The target is a bacterial plastocyanin, a member of a family of small copper-binding proteins. Its site joins two stretches of chain, each mixing acidic side chains with glycine and methionine. The binder is a nanobody of 117 residues, and both chains are numbered sequentially, without an antibody scheme.

Target sequence: MKLTPLIAAAFLTAGAAMAAGTHDGGHGHDDGHMAGHGHADMMQVGRPGTPEEASRTIEITMRETSDGEMLFEPDDLSFEPGETVRLRIHNAGEVEHEFVMDTHDNNEEHRKLMQKFPEMEHDDPNAIRLAPGETGDIVWSFANTGAFQFACLIPGHMEAGMHGPIHVQSN

Starting binder: EVQLVESGGGLVQPGGSLRLSCVGSGRTLENAAVGWYRQAPGQEPEFLARILLGGLKFYADSVKGRFTISRDLAKSTVYLQMDYLKPEDTAVYYCNARSYVRGLDAWGQGTQVTVSS

Predicted starting complex, target first:
Amino acid sequence: MKLTPLIAAAFLTAGAAMAAGTHDGGHGHDDGHMAGHGHADMMQVGRPGTPEEASRTIEITMRETSDGEMLFEPDDLSFEPGETVRLRIHNAGEVEHEFVMDTHDNNEEHRKLMQKFPEMEHDDPNAIRLAPGETGDIVWSFANTGAFQFACLIPGHMEAGMHGPIHVQSN
Amino acid sequence: EVQLVESGGGLVQPGGSLRLSCVGSGRTLENAAVGWYRQAPGQEPEFLARILLGGLKFYADSVKGRFTISRDLAKSTVYLQMDYLKPEDTAVYYCNARSYVRGLDAWGQGTQVTVSS
């Protein structure tokens, strides 16, 4: 079922207006115009990179098993802080899937929102949604040390097993 | 504690139908993938069907076209409609509720289905 553009726009706007992660985004001091956007270029999971920055390509496949589990292959990812990679993601399944990377808490909030509004658009640079047979790229710089998560947040897919850890740490 | 209860099993003649029910305690099934399995004596458990949150359904080839899984969210119940039953469908039928998000992997006690003249 498709969400109305208003609902999707409201969530994108509310995401920005839920400024607490976004907390201080709307209250910039000395910012006389578009307050709150200066710090949003860096997410906790990192930032968009350029193809020239990418040192390697990571192939990721999305699929379903015959008994209705859903998965990524590989099912875990590891990077060094500051590493920029090309994530090449292929949907080898028979249904639509997505790859979203974020903190566990942000993905959980997003998952609950998707249950209420399952046709919500995903315009964020840390995410890609792919139809069966499609391939797409995310070029990403993992600037921050930490434990993060990749997942498919289409309702029911994470519950069917479609997630994995991202470890960003020095060896 | 999550508990699942199957019901609706029994004795039926070949070509007959049964509807199995799986009821979860509280609202457990609303946020879980729910599957049906069966096990005949001396055999390994066999996957039959699964319904995900969001309504997507999967069927084993052995039962596709004869069995239908469905969910009634208001009643916290998942059903398995079994049509055109055959003697080889005789088994104990189990429901399973699974959610990797909640760490849930719960099974019911099973219900006997016997297809015999």
């Amino acid at each position: 079922m498709k969400l109305t553009p208003l609902i999707a726009a409201a969530f994108l706007t509310a995401g920005a207006a839920m400024a607490a992660g976004t907390h201080d985004g709307g209250h910039g001091h000395d910012d006389g115009h578009m307050a709150g956007h200066g710090h949003a270029d860096m997410m906790q999971v990192g930032r968009p990179g350029t193809p020239e920055e990418a040192s390697r390509t990571i192939e990721i496949t999305m699929r379903e098993t015959s008994d209705g589990e859903m998965l990524f292959e590989p099912d875990d990812l590891s990077f060094e802080p500051g590493e920029t990679v090309r994530l090449r993601i292929h949907n080898a399944g028979e249904v639509e899937h997505e790859f979203v990377m974020d903190t566990h808490d942000n993905n959980e909030e997003h998952r609950k929102l998707m249950q209420k509004f399952p046709e919500m658009e995903h315009d964020d640079p840390n995410a890609i949604r792919l139809a069966p047979g499609e391939t797409g790229d995310i070029v990403w710089s993992f600037a921050n040390t930490g434990a993060f998560q990749f997942a498919c947040l289409i309702p029911g897919h994470m519950e069917a097993g479609m997630h994995g850890p991202i470890h960003v740490q020095s060896n | 504690e999550v508990q699942l209860v199957e019901s609706g099993g029994g004795l039926v003649q070949p070509g007959g139908s049964l509807r199995l029910s799986c009821v979860g305690s509280g609202r457990t099934l609303e946020n879980a993938a729910v599957g049906w399995y069966r096990q005949a004596p001396g055999q390994e458990p066999e996957f039959l069907a699964r319904i995900l949150l969001g309504g997507l359904k999967f069927y084993a080839d052995s039962v596709k076209g004869r069995f239908t899984i469905s969910r009634d969210l208001a009643k916290s119940t998942v059903y398995l409609q079994m049509d055109y039953l055959k003697p080889e469908d005789t088994a104990v039928y189990y429901c399973n509720a699974r959610s990797y998000v909640r760490g849930l992997d719960a099974w019911g006690q099973g219900t006997q289905v016997t297809v015999s003249s």

The structures and binding effects described here are all predicted rather than measured. Each design is made from the best one so far, called the parent, and compared with it.

Q: In CDR2, R50 hydrogen-bonds to the backbone of target D67, L52 rests on target M70 and A160, and L53 meets target Q115 and G156. Does combining R to H at position 50, L to N at position 52 and L to I at position 53 raise, lower or preserve binding?

A: It lowers predicted binding sharply, and the parent stays. The variant cannot be placed reliably. Losing a hydrogen bond and nonpolar packing could contribute, but the mutations are not separated here.

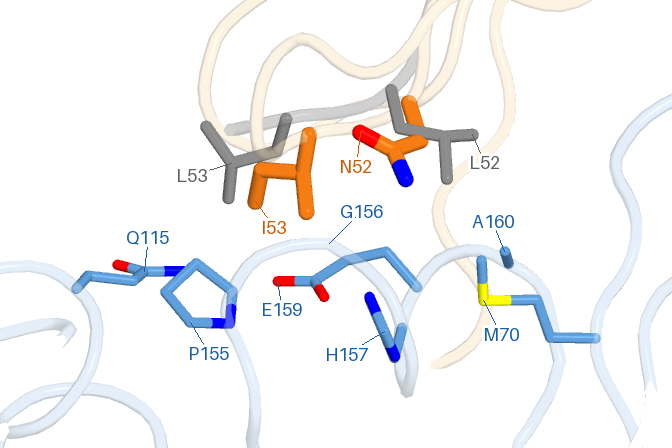
L to N at position 52 and L to I at position 53 are overlaid near target M70, Q115 and A160, with old side chains gray, new ones orange and target residues blue. These views use one predicted model apiece and draw its polar contacts as dashes; the discussion ignores those that don't recur across predictions.

Q: The mutation L to I at position 53, alone, reshapes the side chain against target Q115 and G156. Which binds more strongly, variant or parent?

A: The parent, by a wide predicted margin. No dependable pose emerges. Isoleucine branches nearer the backbone than leucine and may fit poorly as this parent sits on the target.

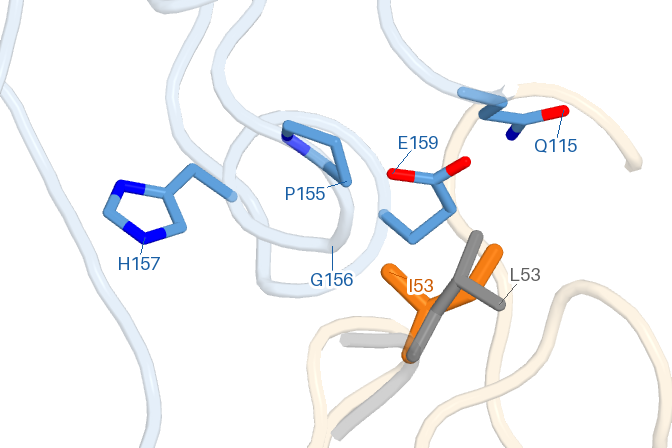
L to I at position 53 is overlaid near target Q115, G156 and E159.

Q: With L to N at position 53, a polar amide replaces the same leucine beside target Q115 and G156. Is this an improvement or a regression in binding?

A: A large predicted regression, so leucine stays. The new contacts are uncertain, but an amide may be costly to bury without hydrogen-bond partners.

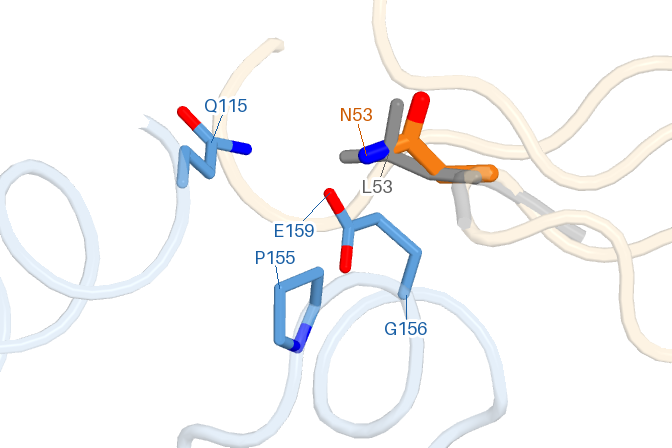
L to N at position 53 appears with target Q115, G156 and E159.

Q: The mutation K to T at position 57 removes a positive charge from a CDR2 residue with no consistent target contact. Does it improve binding?

A: No, predicted binding is about the same, and the parent is kept. T57 makes no consistent contact either, although the binder shifts on the target.

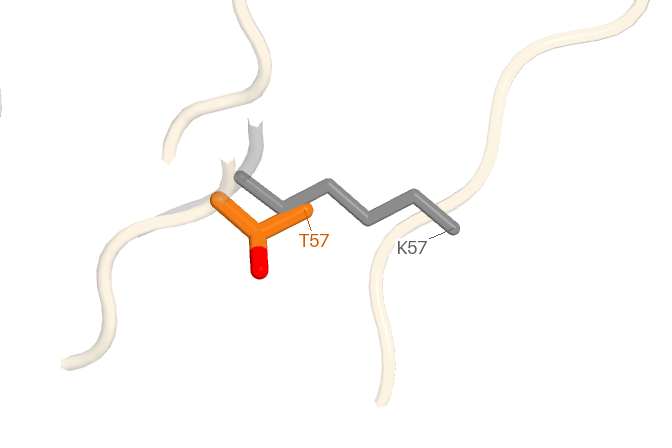
K to T at position 57 is shown, with no target residue close enough to draw.

Q: The mutation F to Y at position 58 adds a hydroxyl to a CDR2 ring lying against target G68 and M70. Would the binder's grip tighten, loosen or hold?

A: It is predicted to loosen, and the mutation is set aside. The pose is uncertain; the hydroxyl may be hard to accommodate in this parent.

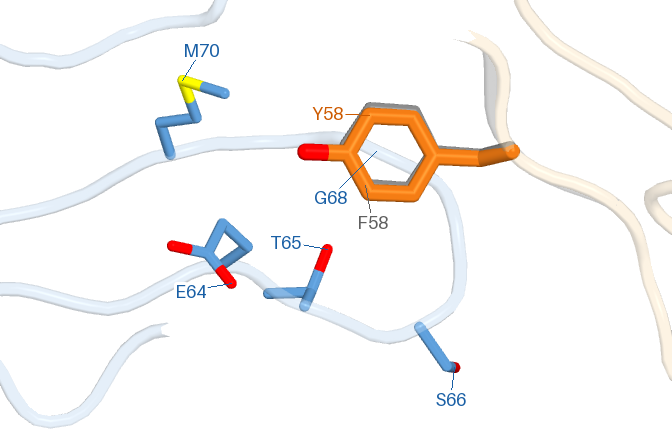
F to Y at position 58 is overlaid near target E64, G68 and M70.

Q: Binder K57 has no stable contact, F58 lies on target G68 and M70, and S99 in CDR3 grazes target E159. Does combining K to T at position 57, F to Y at position 58 and S to N at position 99 raise, lower or preserve binding?

A: It raises predicted binding, and this design becomes the parent. Y58 meets target E64 and G68, N99 settles against target E159, and T57 still lacks a stable contact. Binder L53 and Y100 also gain packing against E159, while L53 leaves target Q115. The longer side chain at position 99 may help reseat the binder, but it is not tested alone, and the mutations may depend on one another.

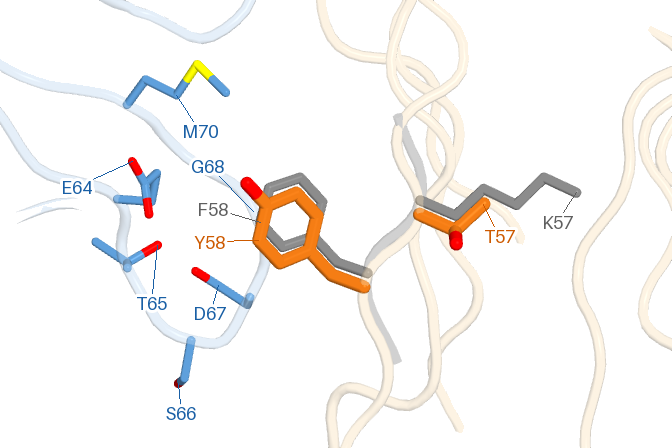
F to Y at position 58 and K to T at position 57 appear with target E64, G68 and M70.

Q: Binder L52 touches target M70, Y58 touches target E64 and G68, and R98 in CDR3 forms a salt bridge with target E69. How does a design with L to H at position 52, Y to T at position 58 and R to M at position 98 rank against the parent?

A: The parent is predicted to bind far more strongly, and the variant has no reliable placement. Methionine cannot form the salt bridge, threonine lacks the ring's broad surface, and histidine is more polar than leucine. Any of these could matter.

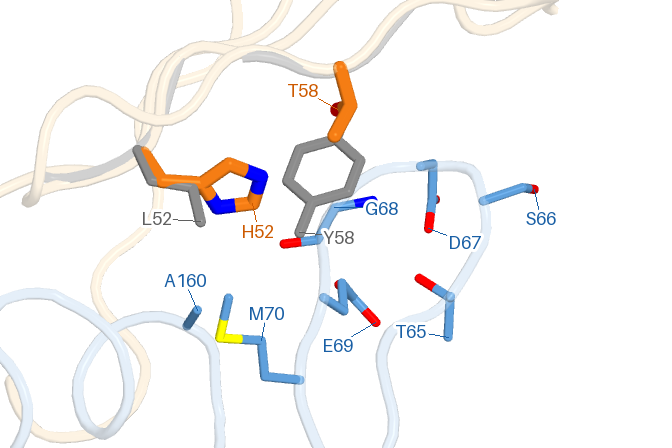
Y to T at position 58 and L to H at position 52 are overlaid near target G68, E69 and M70.

Q: Taken alone, L to N at position 52 puts an amide where leucine touches target M70. Is binding improved or worsened?

A: It is predicted to be much worse, so L52 remains. With the pose unresolved, a plausible reading is that the methionine needs a nonpolar neighbour, and similar size is not enough.

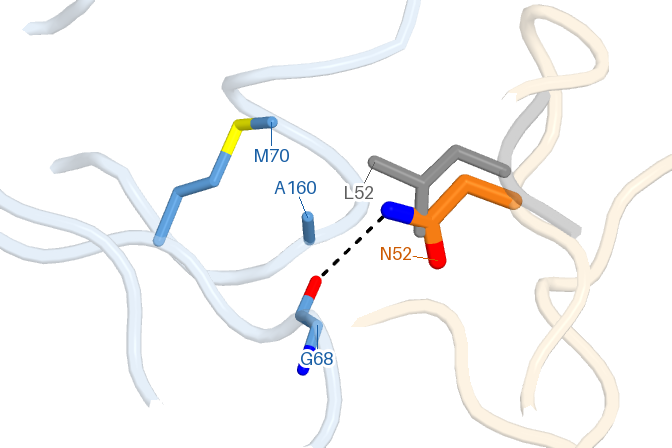
L to N at position 52 appears with target G68, M70 and A160.

Q: In the current parent, L53 lies against target G156 and E159. Does L to I at position 53 improve binding here?

A: Yes, the prediction is an improvement, and I53 is carried forward. It touches the same target residues, so the contacts alone do not explain the gain. This mutation fares very badly in the starting binder, which suggests that the mutations at positions 57, 99 and 58 have between them altered the space it occupies.

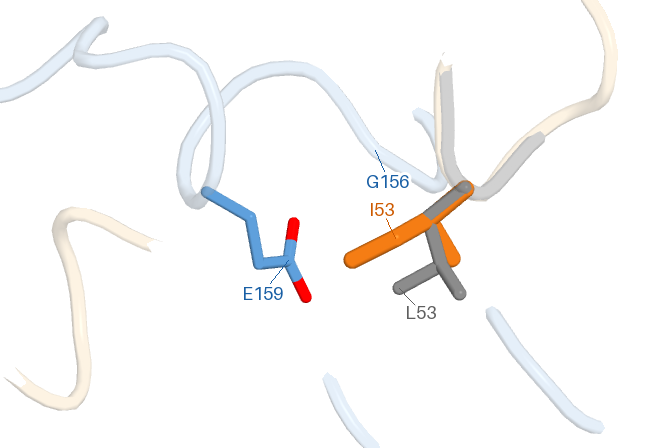
L to I at position 53 is overlaid beside target G156 and E159.

Q: Binder I53 contacts target G156 and E159, while G103 and D105 in CDR3 have no lasting contact. With I to R at position 53, G to I at position 103 and D to S at position 105, how would the grip change?

A: It is predicted to loosen greatly, and the parent stands. No trustworthy pose results. Arginine may be too long for this spot despite the nearby acid, or the other mutations may disturb the shape of CDR3.

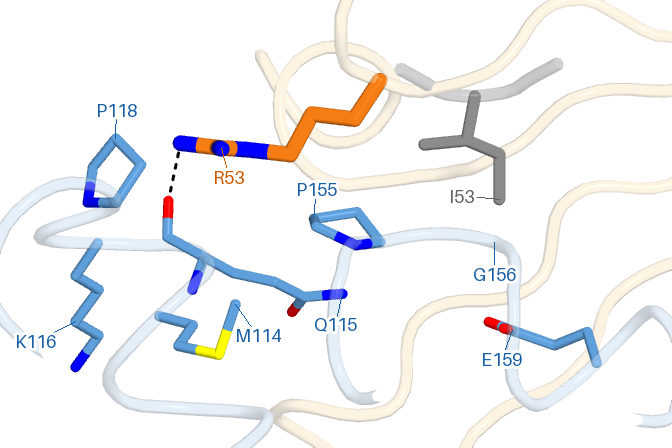
I to R at position 53 appears with target Q115, G156 and E159.

Q: The mutation N to D at position 31 adds a negative charge to a CDR1 residue without a regular target contact. Does it raise, lower or preserve binding?

A: It raises predicted binding, and D31 joins the parent. The aspartate lies near target E159, where like charges should repel, so this contact does not explain the gain.

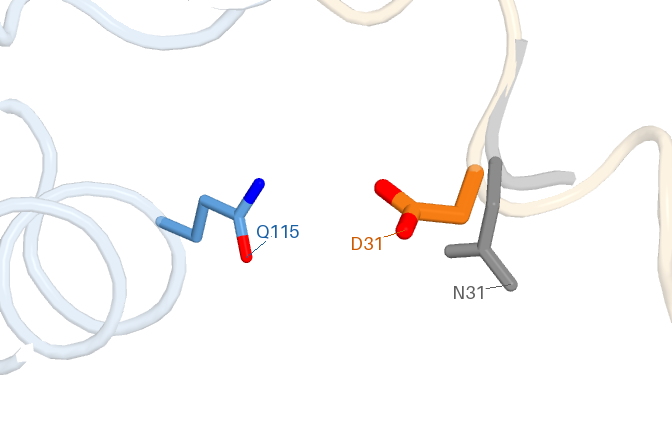
N to D at position 31 appears with target Q115.

Q: Binder L52 now only brushes target G68 and M70, and N99 rests on target E159. Binder Y100 hydrogen-bonds to target E69, shares a backbone hydrogen bond with E159, and lies against both, as well as target A160 and G161. Which binds more strongly, the parent or a design with L to V at position 52, N to Y at position 99 and Y to Q at position 100?

A: The parent is predicted to be far stronger and is retained. The variant's contacts cannot be assigned with confidence. A bulky ring at position 99 might crowd target E159, though either other mutation could be responsible.

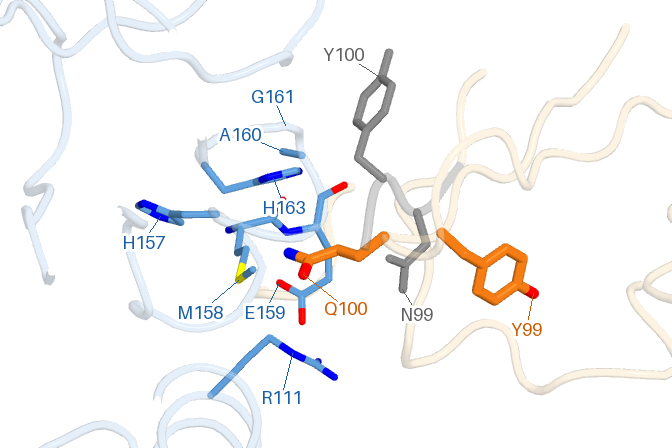
Y to Q at position 100 and N to Y at position 99 are overlaid near target E159, G161 and H163.

Q: The mutation R to T at position 102 replaces a CDR3 arginine that has no persistent target contact. Is it an improvement or a regression in binding?

A: A large predicted regression, with no settled pose, so R102 stays. Direct contacts offer no explanation. The arginine may support the loop's shape or supply favorable charge near an acidic site.

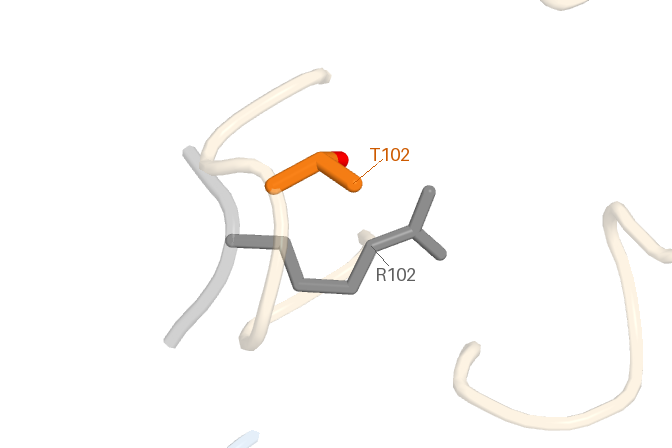
R to T at position 102 is shown, with no target residue near enough to draw.

Q: The mutation N to D at position 99 turns the amide resting on target E159 into an acid. Does it improve binding?

A: No, predicted binding weakens, and N99 is kept. D99 still touches target E159, binder L52 gains contact with target A160, and binder D31 is no longer close to E159. Repulsion between two acids in direct contact is a likely cost.

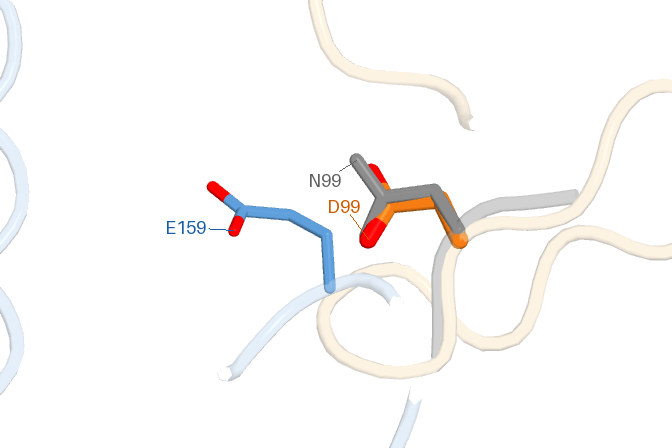
N to D at position 99 appears beside target E159.

Q: Binder Y100 hydrogen-bonds to target E69 and the E159 backbone, and lies against target E69, E159, A160 and G161. With Y to N at position 100, would the grip tighten, loosen or hold?

A: It is predicted to tighten, and N100 is adopted. The contacts with target E69 and A160 disappear, but N100 keeps the backbone bond, still touches target E159 and G161, and gains a hydrogen bond to target H163. The short amide may suit that histidine well enough to outweigh the lost ring.

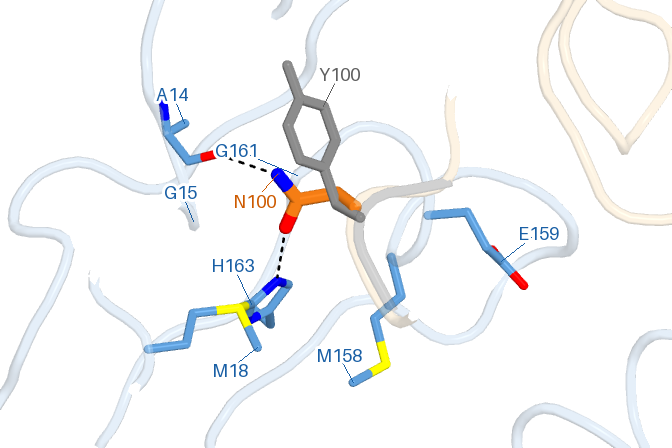
Y to N at position 100 is overlaid near target E159, G161 and H163.

This last design is the best overall, with predicted binding far better than the start and a confidently modelled interface. It carries D31, I53, T57, Y58, N99 and N100.

Final binder: EVQLVESGGGLVQPGGSLRLSCVGSGRTLEDAAVGWYRQAPGQEPEFLARILIGGLTYYADSVKGRFTISRDLAKSTVYLQMDYLKPEDTAVYYCNARNNVRGLDAWGQGTQVTVSS

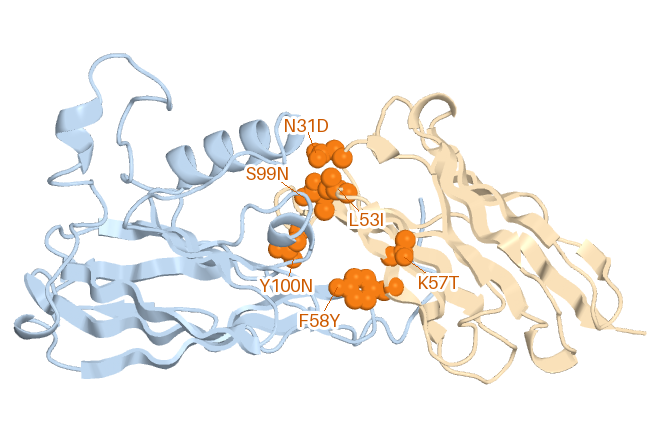
The final complex shows the target in pale blue and the binder in pale orange, with side chains that differ from the start as orange spheres.

For this target, the predictions favor an interface carried by CDR2 and CDR3. Along one stretch of the site, binder R50 hydrogen-bonds to the backbone of target D67, framework F47 lies against that aspartate, and binder R98 pairs with target E69, though none of these is tested alone. Nonpolar L52 and L56 cover target M70 and V95 respectively. An aromatic ring at position 58 sits against target G68, with tyrosine favored only in the company of T57 and N99.

Around target E159, the predictions favor uncharged side chains in direct contact: an aliphatic residue at position 53, whose best shape depends on the rest of the binder, asparagines at positions 99 and 100, the latter reaching target H163, and the unchanged V101. They also favor binder D31 and R102, for reasons the contacts leave open. They argue against asparagine at position 52 or 53, aspartate at position 99 and threonine at position 102, and against assuming that a mutation behaves the same way in every parent.